Mutations in a minibinder against a SnoaL-like domain-containing protein

A loop phenylalanine, touched by two of the binder's helices, marks this site on a SnoaL-like domain-containing protein from Actinomycetes. The site also takes in a neighbouring histidine and leucine, two helical glutamates, and a strand bearing a second phenylalanine. The binder has 90 residues in three helices. All structures, and the effect of every mutation, come from computational prediction rather than measurement.

Target sequence: MSDEITLPEIQEFIAGFWYHYDEGHFDEVGARIGEEMHYLSRSQSGNCPFEHLLAAELHDGAETLAWLIEHRNENPYPCRHHATNVFRLSVDGDSVHVRFYLYVNQITNHVPFGVSSGVVDVGIRRAGDGLVFTSMTVTLDADDSIPFAQHAAEAASASTQPA

Starting binder: NEEIEDLEKSIEFAKKIVDIAIKLSDDGGITQEIVQKLNKYISIMSIVEKRLERLIKKGDKDSEEAKKLLEIYEEAKKQFIEIIEKVEKN

The two are predicted to dock like this:
Amino acid sequence: MSDEITLPEIQEFIAGFWYHYDEGHFDEVGARIGEEMHYLSRSQSGNCPFEHLLAAELHDGAETLAWLIEHRNENPYPCRHHATNVFRLSVDGDSVHVRFYLYVNQITNHVPFGVSSGVVDVGIRRAGDGLVFTSMTVTLDADDSIPFAQHAAEAASASTQPA
Amino acid sequence: NEEIEDLEKSIEFAKKIVDIAIKLSDDGGITQEIVQKLNKYISIMSIVEKRLERLIKKGDKDSEEAKKLLEIYEEAKKQFIEIIEKVEKN
Repeated sequence: MSDEITLPEIQEFIAGFWYHYDEGHFDEVGARIGEEMHYLSRSQSGNCPFEHLLAAELHDGAETLAWLIEHRNENPYPCRHHATNVFRLSVDGDSVHVRFYLYVNQITNHVPFGVSSGVVDVGIRRAGDGLVFTSMTVTLDADDSIPFAQHAAEAASASTQPA
Repeated sequence: NEEIEDLEKSIEFAKKIVDIAIKLSDDGGITQEIVQKLNKYISIMSIVEKRLERLIKKGDKDSEEAKKLLEIYEEAKKQFIEIIEKVEKN
């Protein structure tokens, strides 16, 4: 009998998390967060103009849930978090590491628009009959995000210079 | 709190400007992209106002965090105004 966390389980777990977050069902959000939890949110550069509003680093489940509740409640507009392109990166003991794209849209003054996009890495493990997050790293796109070709060129230049 | 009320009044005024911009977009006077940019900055201003309100309730009105949040609010408001000024020139 396999204890492997399957991709369908992962997809449903992540979709449910964002649905409950968007709808303010915070007991359901909290049920998906492990007691040991590393939460990190930042822009790709770490220096975008509004970095302070999106940046956070938290080191346990209770702090993470409290921050998520406050963060959701600070936004007075309906929003939707869309997780796509979900795939497994690796297995590390009883945890699976997963990456997905995040797109967030919202309605403000009757106008829908894209609020943000980014890449999310999560650690997930079994807890009882369900799953919990053990880590979540949200890296959001911003105006100063480096396109892949430019980023690869810069990394190659850095590797040819002495430390 | 009078400082929070001033921020809220600015947000409500900005929303009225966006209502006008929506009507102009419907008539082809400005693009939907411009309307979306305006709403982005209203959203930032709104989030900052809520965060400031929470800090004030905790008694942290004069904190370094509150000062930083006011700076972010004013930058978003500046960006909103700059978009409007560009539209008026065209």

Each trial mutates the reference, meaning the best design so far, and is compared with it.

Trial 1 changes the starting binder's tyrosine 41 to methionine and serine 43 to tyrosine, both in helix 2. The old tyrosine rests on target Phe50, and the serine hydrogen-bonds to target Gln106. Predicted affinity is higher, and both mutations enter the reference. Met41 still touches Phe50, while Tyr43 lies against target Gln106, Phe113 and Val115. Covering this largely nonpolar patch may be worth more than the serine's bond, although neither mutation is tested alone.

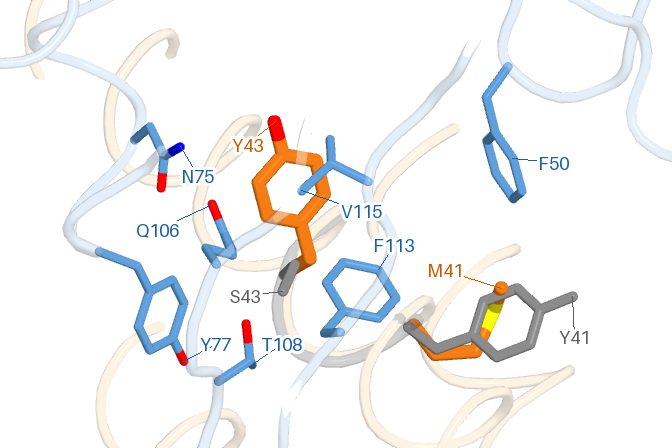
Serine 43 to tyrosine and tyrosine 41 to methionine, with old side chains gray, new ones orange, and target residues, including Phe50, Gln106 and Phe113, blue. In every panel, a dashed line is a polar contact in that particular model; the text goes by what most predictions agree on, which may be fewer bonds.

Trial 2 changes lysine 68 to threonine and alanine 76 to valine in helix 3, where they touch target His52 and Phe50, respectively. The pair is predicted to be strongly deleterious. Thr68 still meets His52, but binder Val76 and Met41 lose Phe50, and binder Glu65 loses its hydrogen bond to His52. Two beta-branched residues may suit this helix poorly.

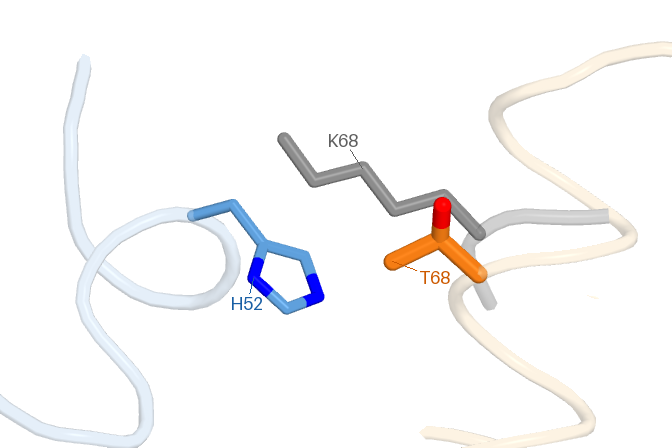
Lysine 68 to threonine, beside target His52.

In trial 3, glutamate 65 to glutamine and lysine 68 to alanine replace two residues that lean on target His52. Predicted affinity is much lower. Neither new side chain holds a steady contact, suggesting that enclosing the histidine matters.

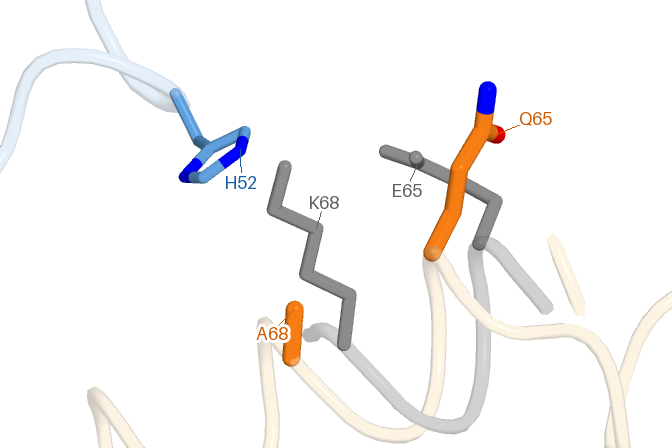
Glutamate 65 to glutamine and lysine 68 to alanine, with target His52.

Trial 4 makes lysine 40 to leucine and lysine 50 to alanine in helix 2. The first lysine touches target Phe113 and forms a salt bridge with target Asp143, and the second touches target Glu74. The result is a much lower predicted affinity. Ala50 still reaches Glu74, but Leu40 only grazes the strand and cannot form the bridge. Removing two positive charges near acidic residues is a plausible cost.

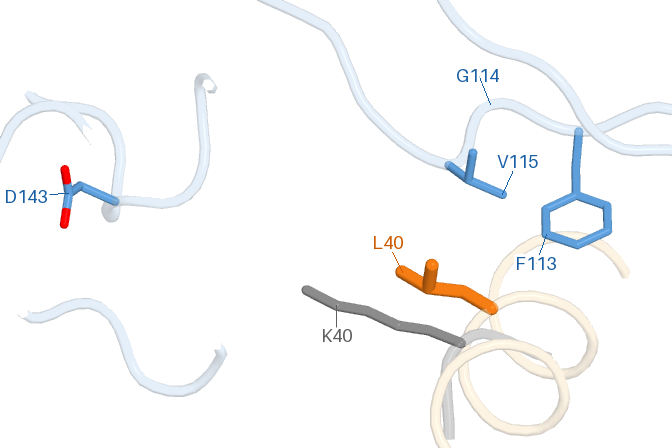
Lysine 40 to leucine, with target Phe113, Val115 and Asp143.

Trial 5 tries lysine 68 to tyrosine and alanine 76 to isoleucine, at the contacts with target His52 and Phe50. This combination is predicted to be strongly deleterious. Both contacts persist, and Tyr68 adds a hydrogen bond to His52, but binder Asn39 loses its bond to the target Thr108 backbone and binder Arg54 its salt bridge with target Glu70. The added bulk may shift the whole binder.

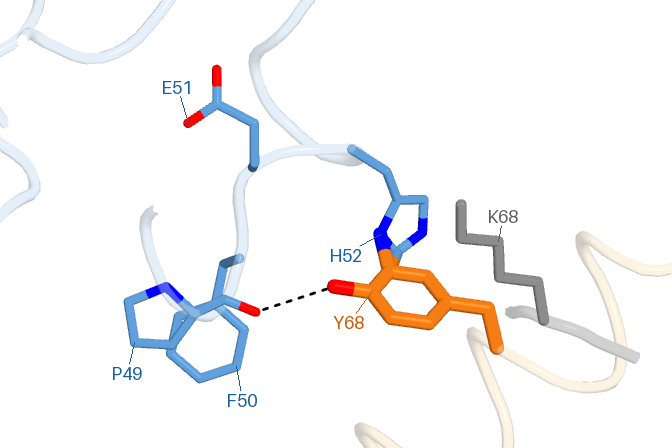
Lysine 68 to tyrosine, near target Phe50 and His52.

Trial 6 combines isoleucine 47 to tyrosine with glutamate 65 to aspartate. The isoleucine, in helix 2, sits against target Glu74 and Asn75, and the glutamate bonds to target His52. Predicted affinity is far lower. Asp65 keeps that bond and Tyr47 gains bonds to target His71, yet binder Lys40 and Met41 leave target Phe113 and Phe50. New local contacts may come at the expense of packing elsewhere.

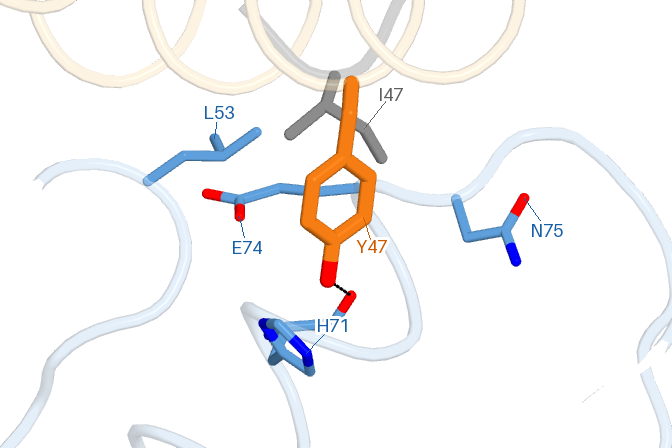
Isoleucine 47 to tyrosine, among target Leu53, His71, Glu74 and Asn75.

Trial 7 changes arginine 54 to lysine and lysine 68 to arginine. The original arginine, in helix 2, pairs with target Glu70 and Glu74, and the lysine touches target His52. The exchange is predicted to be deleterious. Arg68 gains a hydrogen bond to His52, but Lys54 bridges only Glu70. Arginine's broad charged group probably spans two carboxylates better than a single amine can.

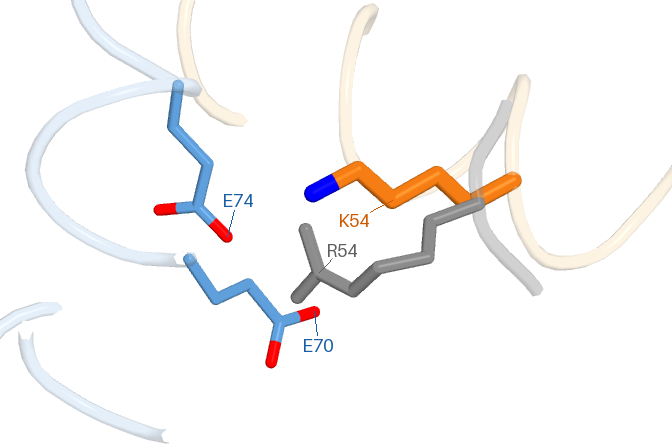
Arginine 54 to lysine, facing target Glu70 and Glu74.

Trial 8 introduces glutamate 65 to serine and isoleucine 72 to serine. Both old residues contact target His52 from helix 3, and the isoleucine also meets target Phe50 and Leu53. Predicted affinity is much lower, and the binder cannot be placed reliably. Serine is probably too small and polar to fill the isoleucine's place, though either mutation could contribute.

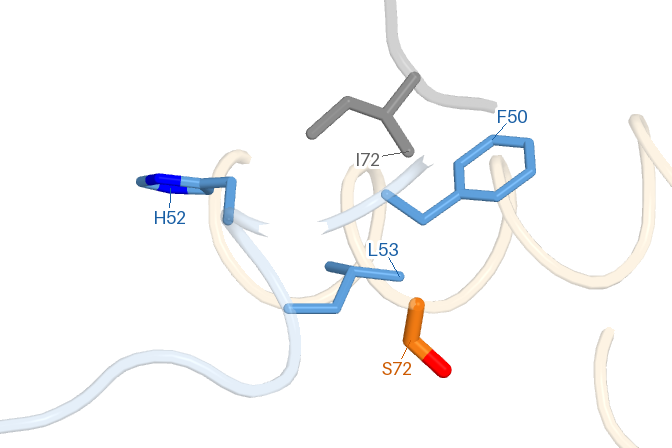
Isoleucine 72 to serine, laid onto the reference pose, with target Phe50, His52 and Leu53.

In trial 9, the mutations are lysine 40 to glutamine, at target Phe113 and Asp143, and isoleucine 72 to valine, at target Phe50, His52 and Leu53. Together they are predicted to be strongly deleterious. Gln40 keeps Phe113 without the salt bridge, and Val72 no longer reaches His52. The lost charge, the lost methyl group or both may be responsible.

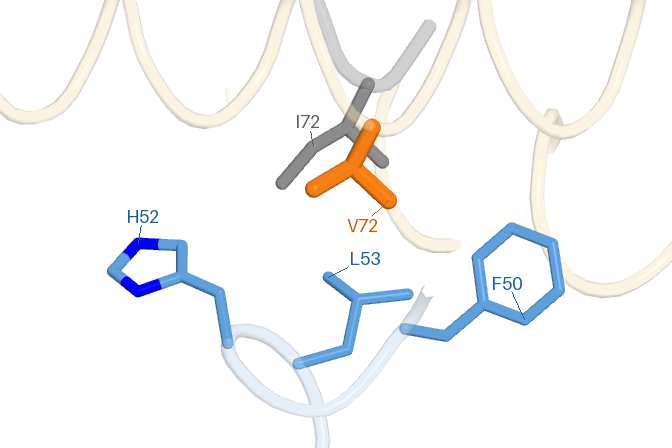
Isoleucine 72 to valine, with target Phe50, His52 and Leu53.

Trial 10 changes glutamate 65 to aspartate, at target His52, and glutamine 79 to leucine, where helix 3 just brushes target Phe50. Predicted affinity is lower. Asp65 retains its hydrogen bond, but Leu79 finds no steady partner, and binder Met41, Glu75 and Ala76 all lose Phe50. Poorer coverage of that ring is a likely cause.

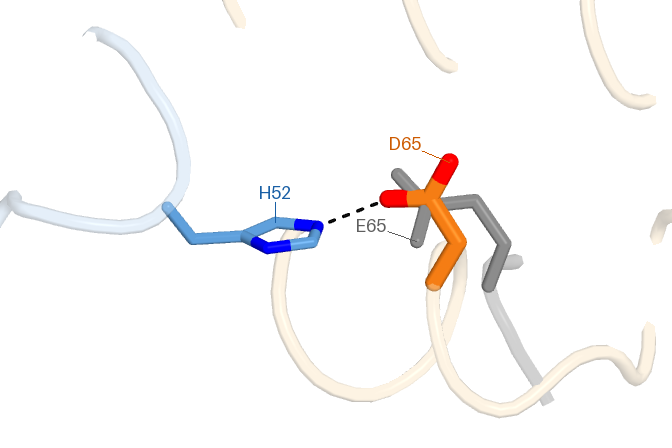
Glutamate 65 to aspartate, beside target His52.

Trial 11 pairs glutamine 36 to glutamate with lysine 40 to leucine. Both old residues touch target Phe113 from helix 2, and they also bond to the target's Pro112 backbone and Asp143, respectively. The pair is predicted to be deleterious. The Phe113 contacts survive, but both polar links vanish, presumably because charged glutamate cannot donate a hydrogen bond to a carbonyl and leucine carries no charge.

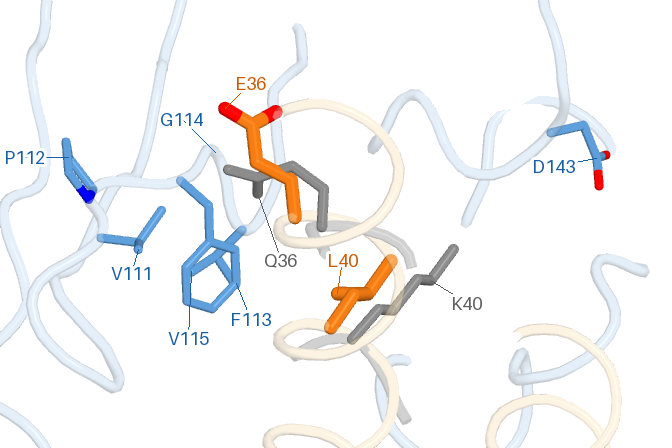
Glutamine 36 to glutamate and lysine 40 to leucine, with target Pro112, Phe113 and Asp143.

Trial 12 makes serine 46 to lysine, where helix 2 meets target Pro76, and glutamate 65 to tyrosine, at target His52. The variant's predicted affinity is lower. Each new residue keeps its partner, but the hydrogen bond to His52 disappears, along with some packing on target Phe50 and Phe113. These losses may together account for the decline.

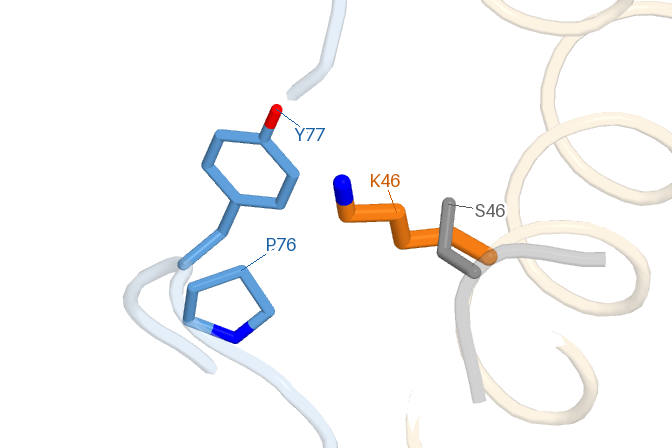
Serine 46 to lysine, near target Pro76 and Tyr77.

Trial 13 changes tyrosine 43 to alanine and arginine 54 to phenylalanine. The tyrosine covers target Gln106, Phe113 and Val115, while the arginine bridges target Glu70 and Glu74. Predicted affinity is far lower, with no dependable binding arrangement. Giving up both an aromatic contact and a charged one probably leaves too little to position helix 2.

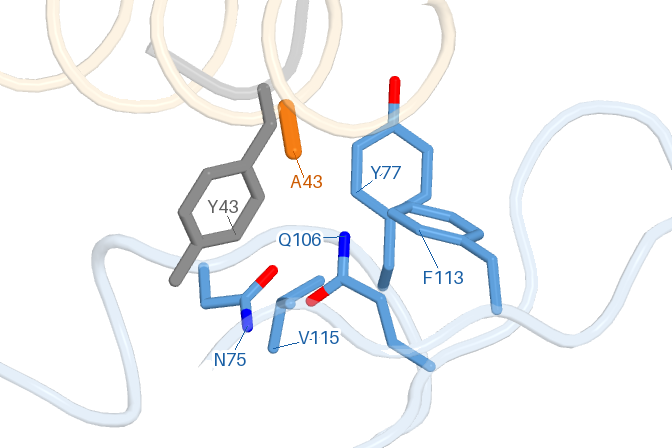
Tyrosine 43 to alanine, with target Gln106, Phe113 and Val115.

Trial 14 tests asparagine 39 to leucine with glutamate 65 to serine. The asparagine, in helix 2, hydrogen-bonds to the target's Thr108 backbone and Asn109, and the glutamate to target His52. These mutations are predicted to be strongly deleterious. The modelled placement is too uncertain to assign contacts, but leucine's inability to make side-chain hydrogen bonds may contribute.

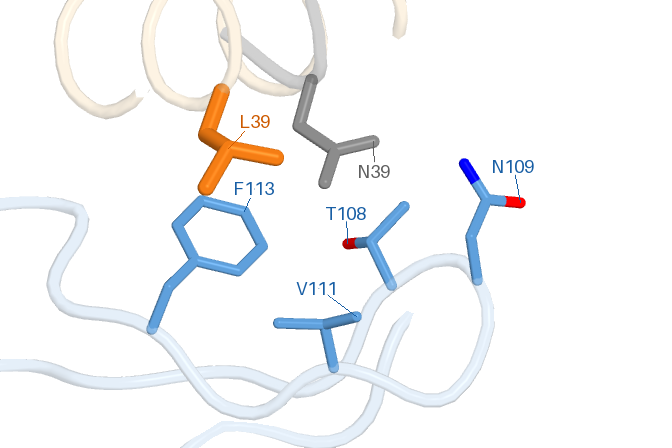
Asparagine 39 to leucine, near target Thr108 and Asn109.

Trial 15 changes isoleucine 44 to tyrosine and serine 46 to histidine, helix 2 residues that touch target Phe50 and Pro76, respectively. The pair is predicted to be beneficial and is carried into the reference. Tyr44 spans target Phe50 and Leu53, His46 stays on Pro76, and binder Ile47 now reaches Leu53. Fuller coverage of this nonpolar patch may explain the gain, though the two effects cannot be separated.

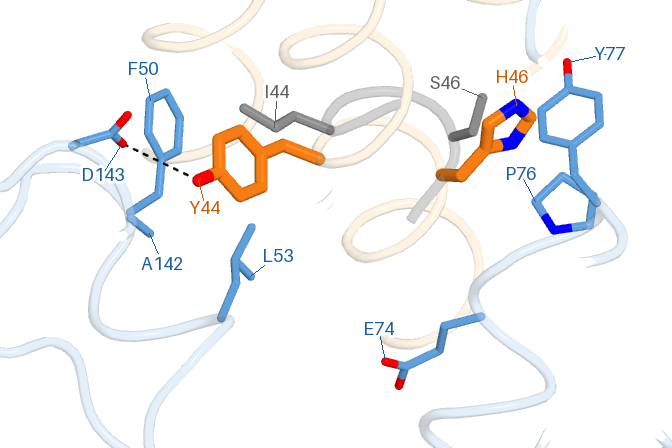
Isoleucine 44 to tyrosine and serine 46 to histidine, with target Phe50, Leu53 and Pro76.

Trial 16 alters helix 1 with lysine 15 to glutamate and isoleucine 22 to leucine. The lysine skims target Tyr77 and Asn109, and the isoleucine touches target Asn109 and Val111. Predicted affinity is about the same, so the reference stands. Glu15 gains a hydrogen bond to Tyr77 while Leu22 loses Val111, changes that may cancel or simply matter little.

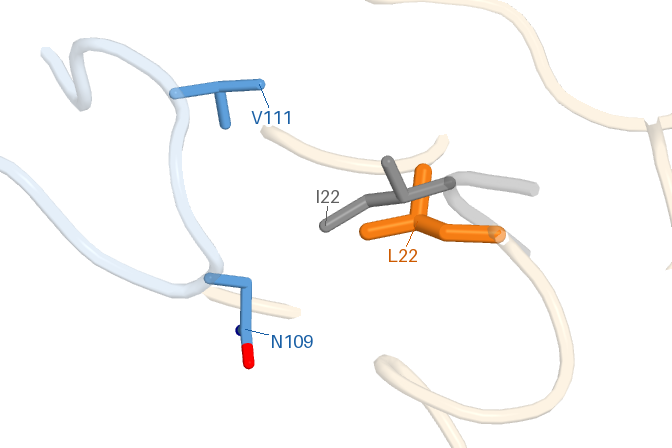
Isoleucine 22 to leucine, beside target Asn109 and Val111.

Trial 17 changes lysine 37 to arginine in helix 2 and glutamate 88 to leucine in helix 3, neither in steady contact with the target. The mutations are predicted to be neutral and are not kept. The new residues also stay clear of the interface, which probably explains the result.

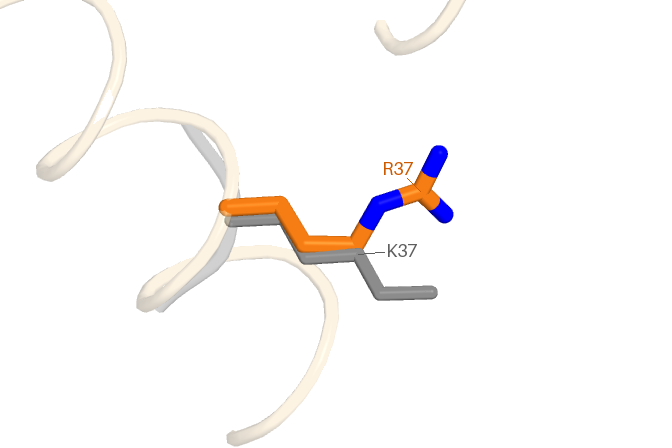
Lysine 37 to arginine, with no target residue near enough to draw.

Trial 18 combines lysine 40 to leucine with tyrosine 43 to isoleucine. Both old residues touch target Phe113, and the lysine now hydrogen-bonds to the target Val115 backbone. Predicted affinity is lower. Ile43 still covers Phe113 and Val115, but Leu40 makes only glancing contact, and binder Gln36 and Asn39 each lose a hydrogen bond. Nonpolar contact alone seems a poor substitute for these bonds.

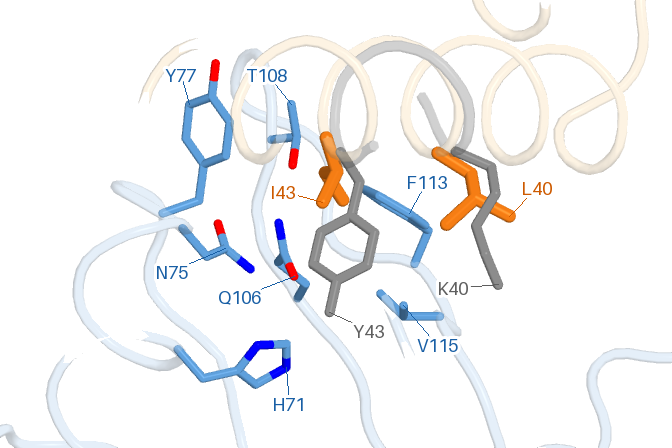
Tyrosine 43 to isoleucine and lysine 40 to leucine, with target Gln106, Phe113 and Val115.

The best design is that of trial 15, carrying Met41, Tyr43, Tyr44 and His46. Its predicted affinity is much higher than the starting binder's, and its interface is modelled with confidence.

Final binder: NEEIEDLEKSIEFAKKIVDIAIKLSDDGGITQEIVQKLNKMIYYMHIVEKRLERLIKKGDKDSEEAKKLLEIYEEAKKQFIEIIEKVEKN

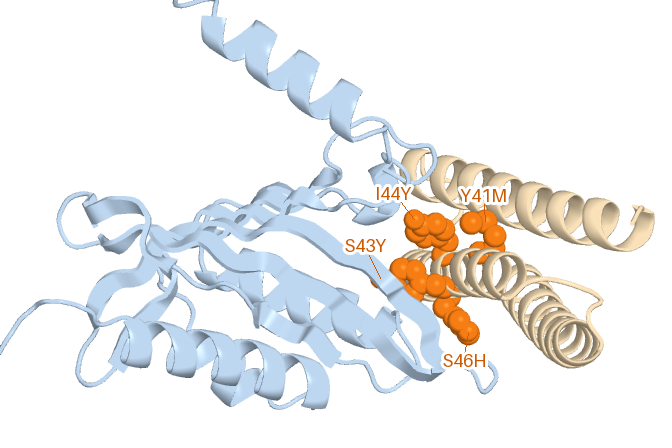
The final complex, with the target pale blue, the binder pale orange, and side chains that differ from the start as orange spheres.

The predictions favor a binder that covers both target phenylalanines, although paired mutations leave individual contributions uncertain. Binder Met41, Tyr44, Ile72 and a small Ala76 surround target Phe50, with binder Ile47 and Val48 on neighbouring Leu53, while an aromatic residue at binder position 43 covers target Phe113 and Val115. Around this packing, they favor hydrogen-bond donors at binder Gln36, Asn39 and Lys40 for the target backbone, binder Arg51 and Arg54 for the target glutamates, and binder Glu65 and Lys68 against target His52.

The predictions disfavor shrinking binder Ile72, replacing those polar partners with hydrophobic residues, and adding bulk at binder positions 47 or 76. Even conservative replacements at binder positions 54, 65 and 68 appear only in poorer designs, and a new hydrogen bond is no assurance of higher predicted affinity when contacts elsewhere are lost.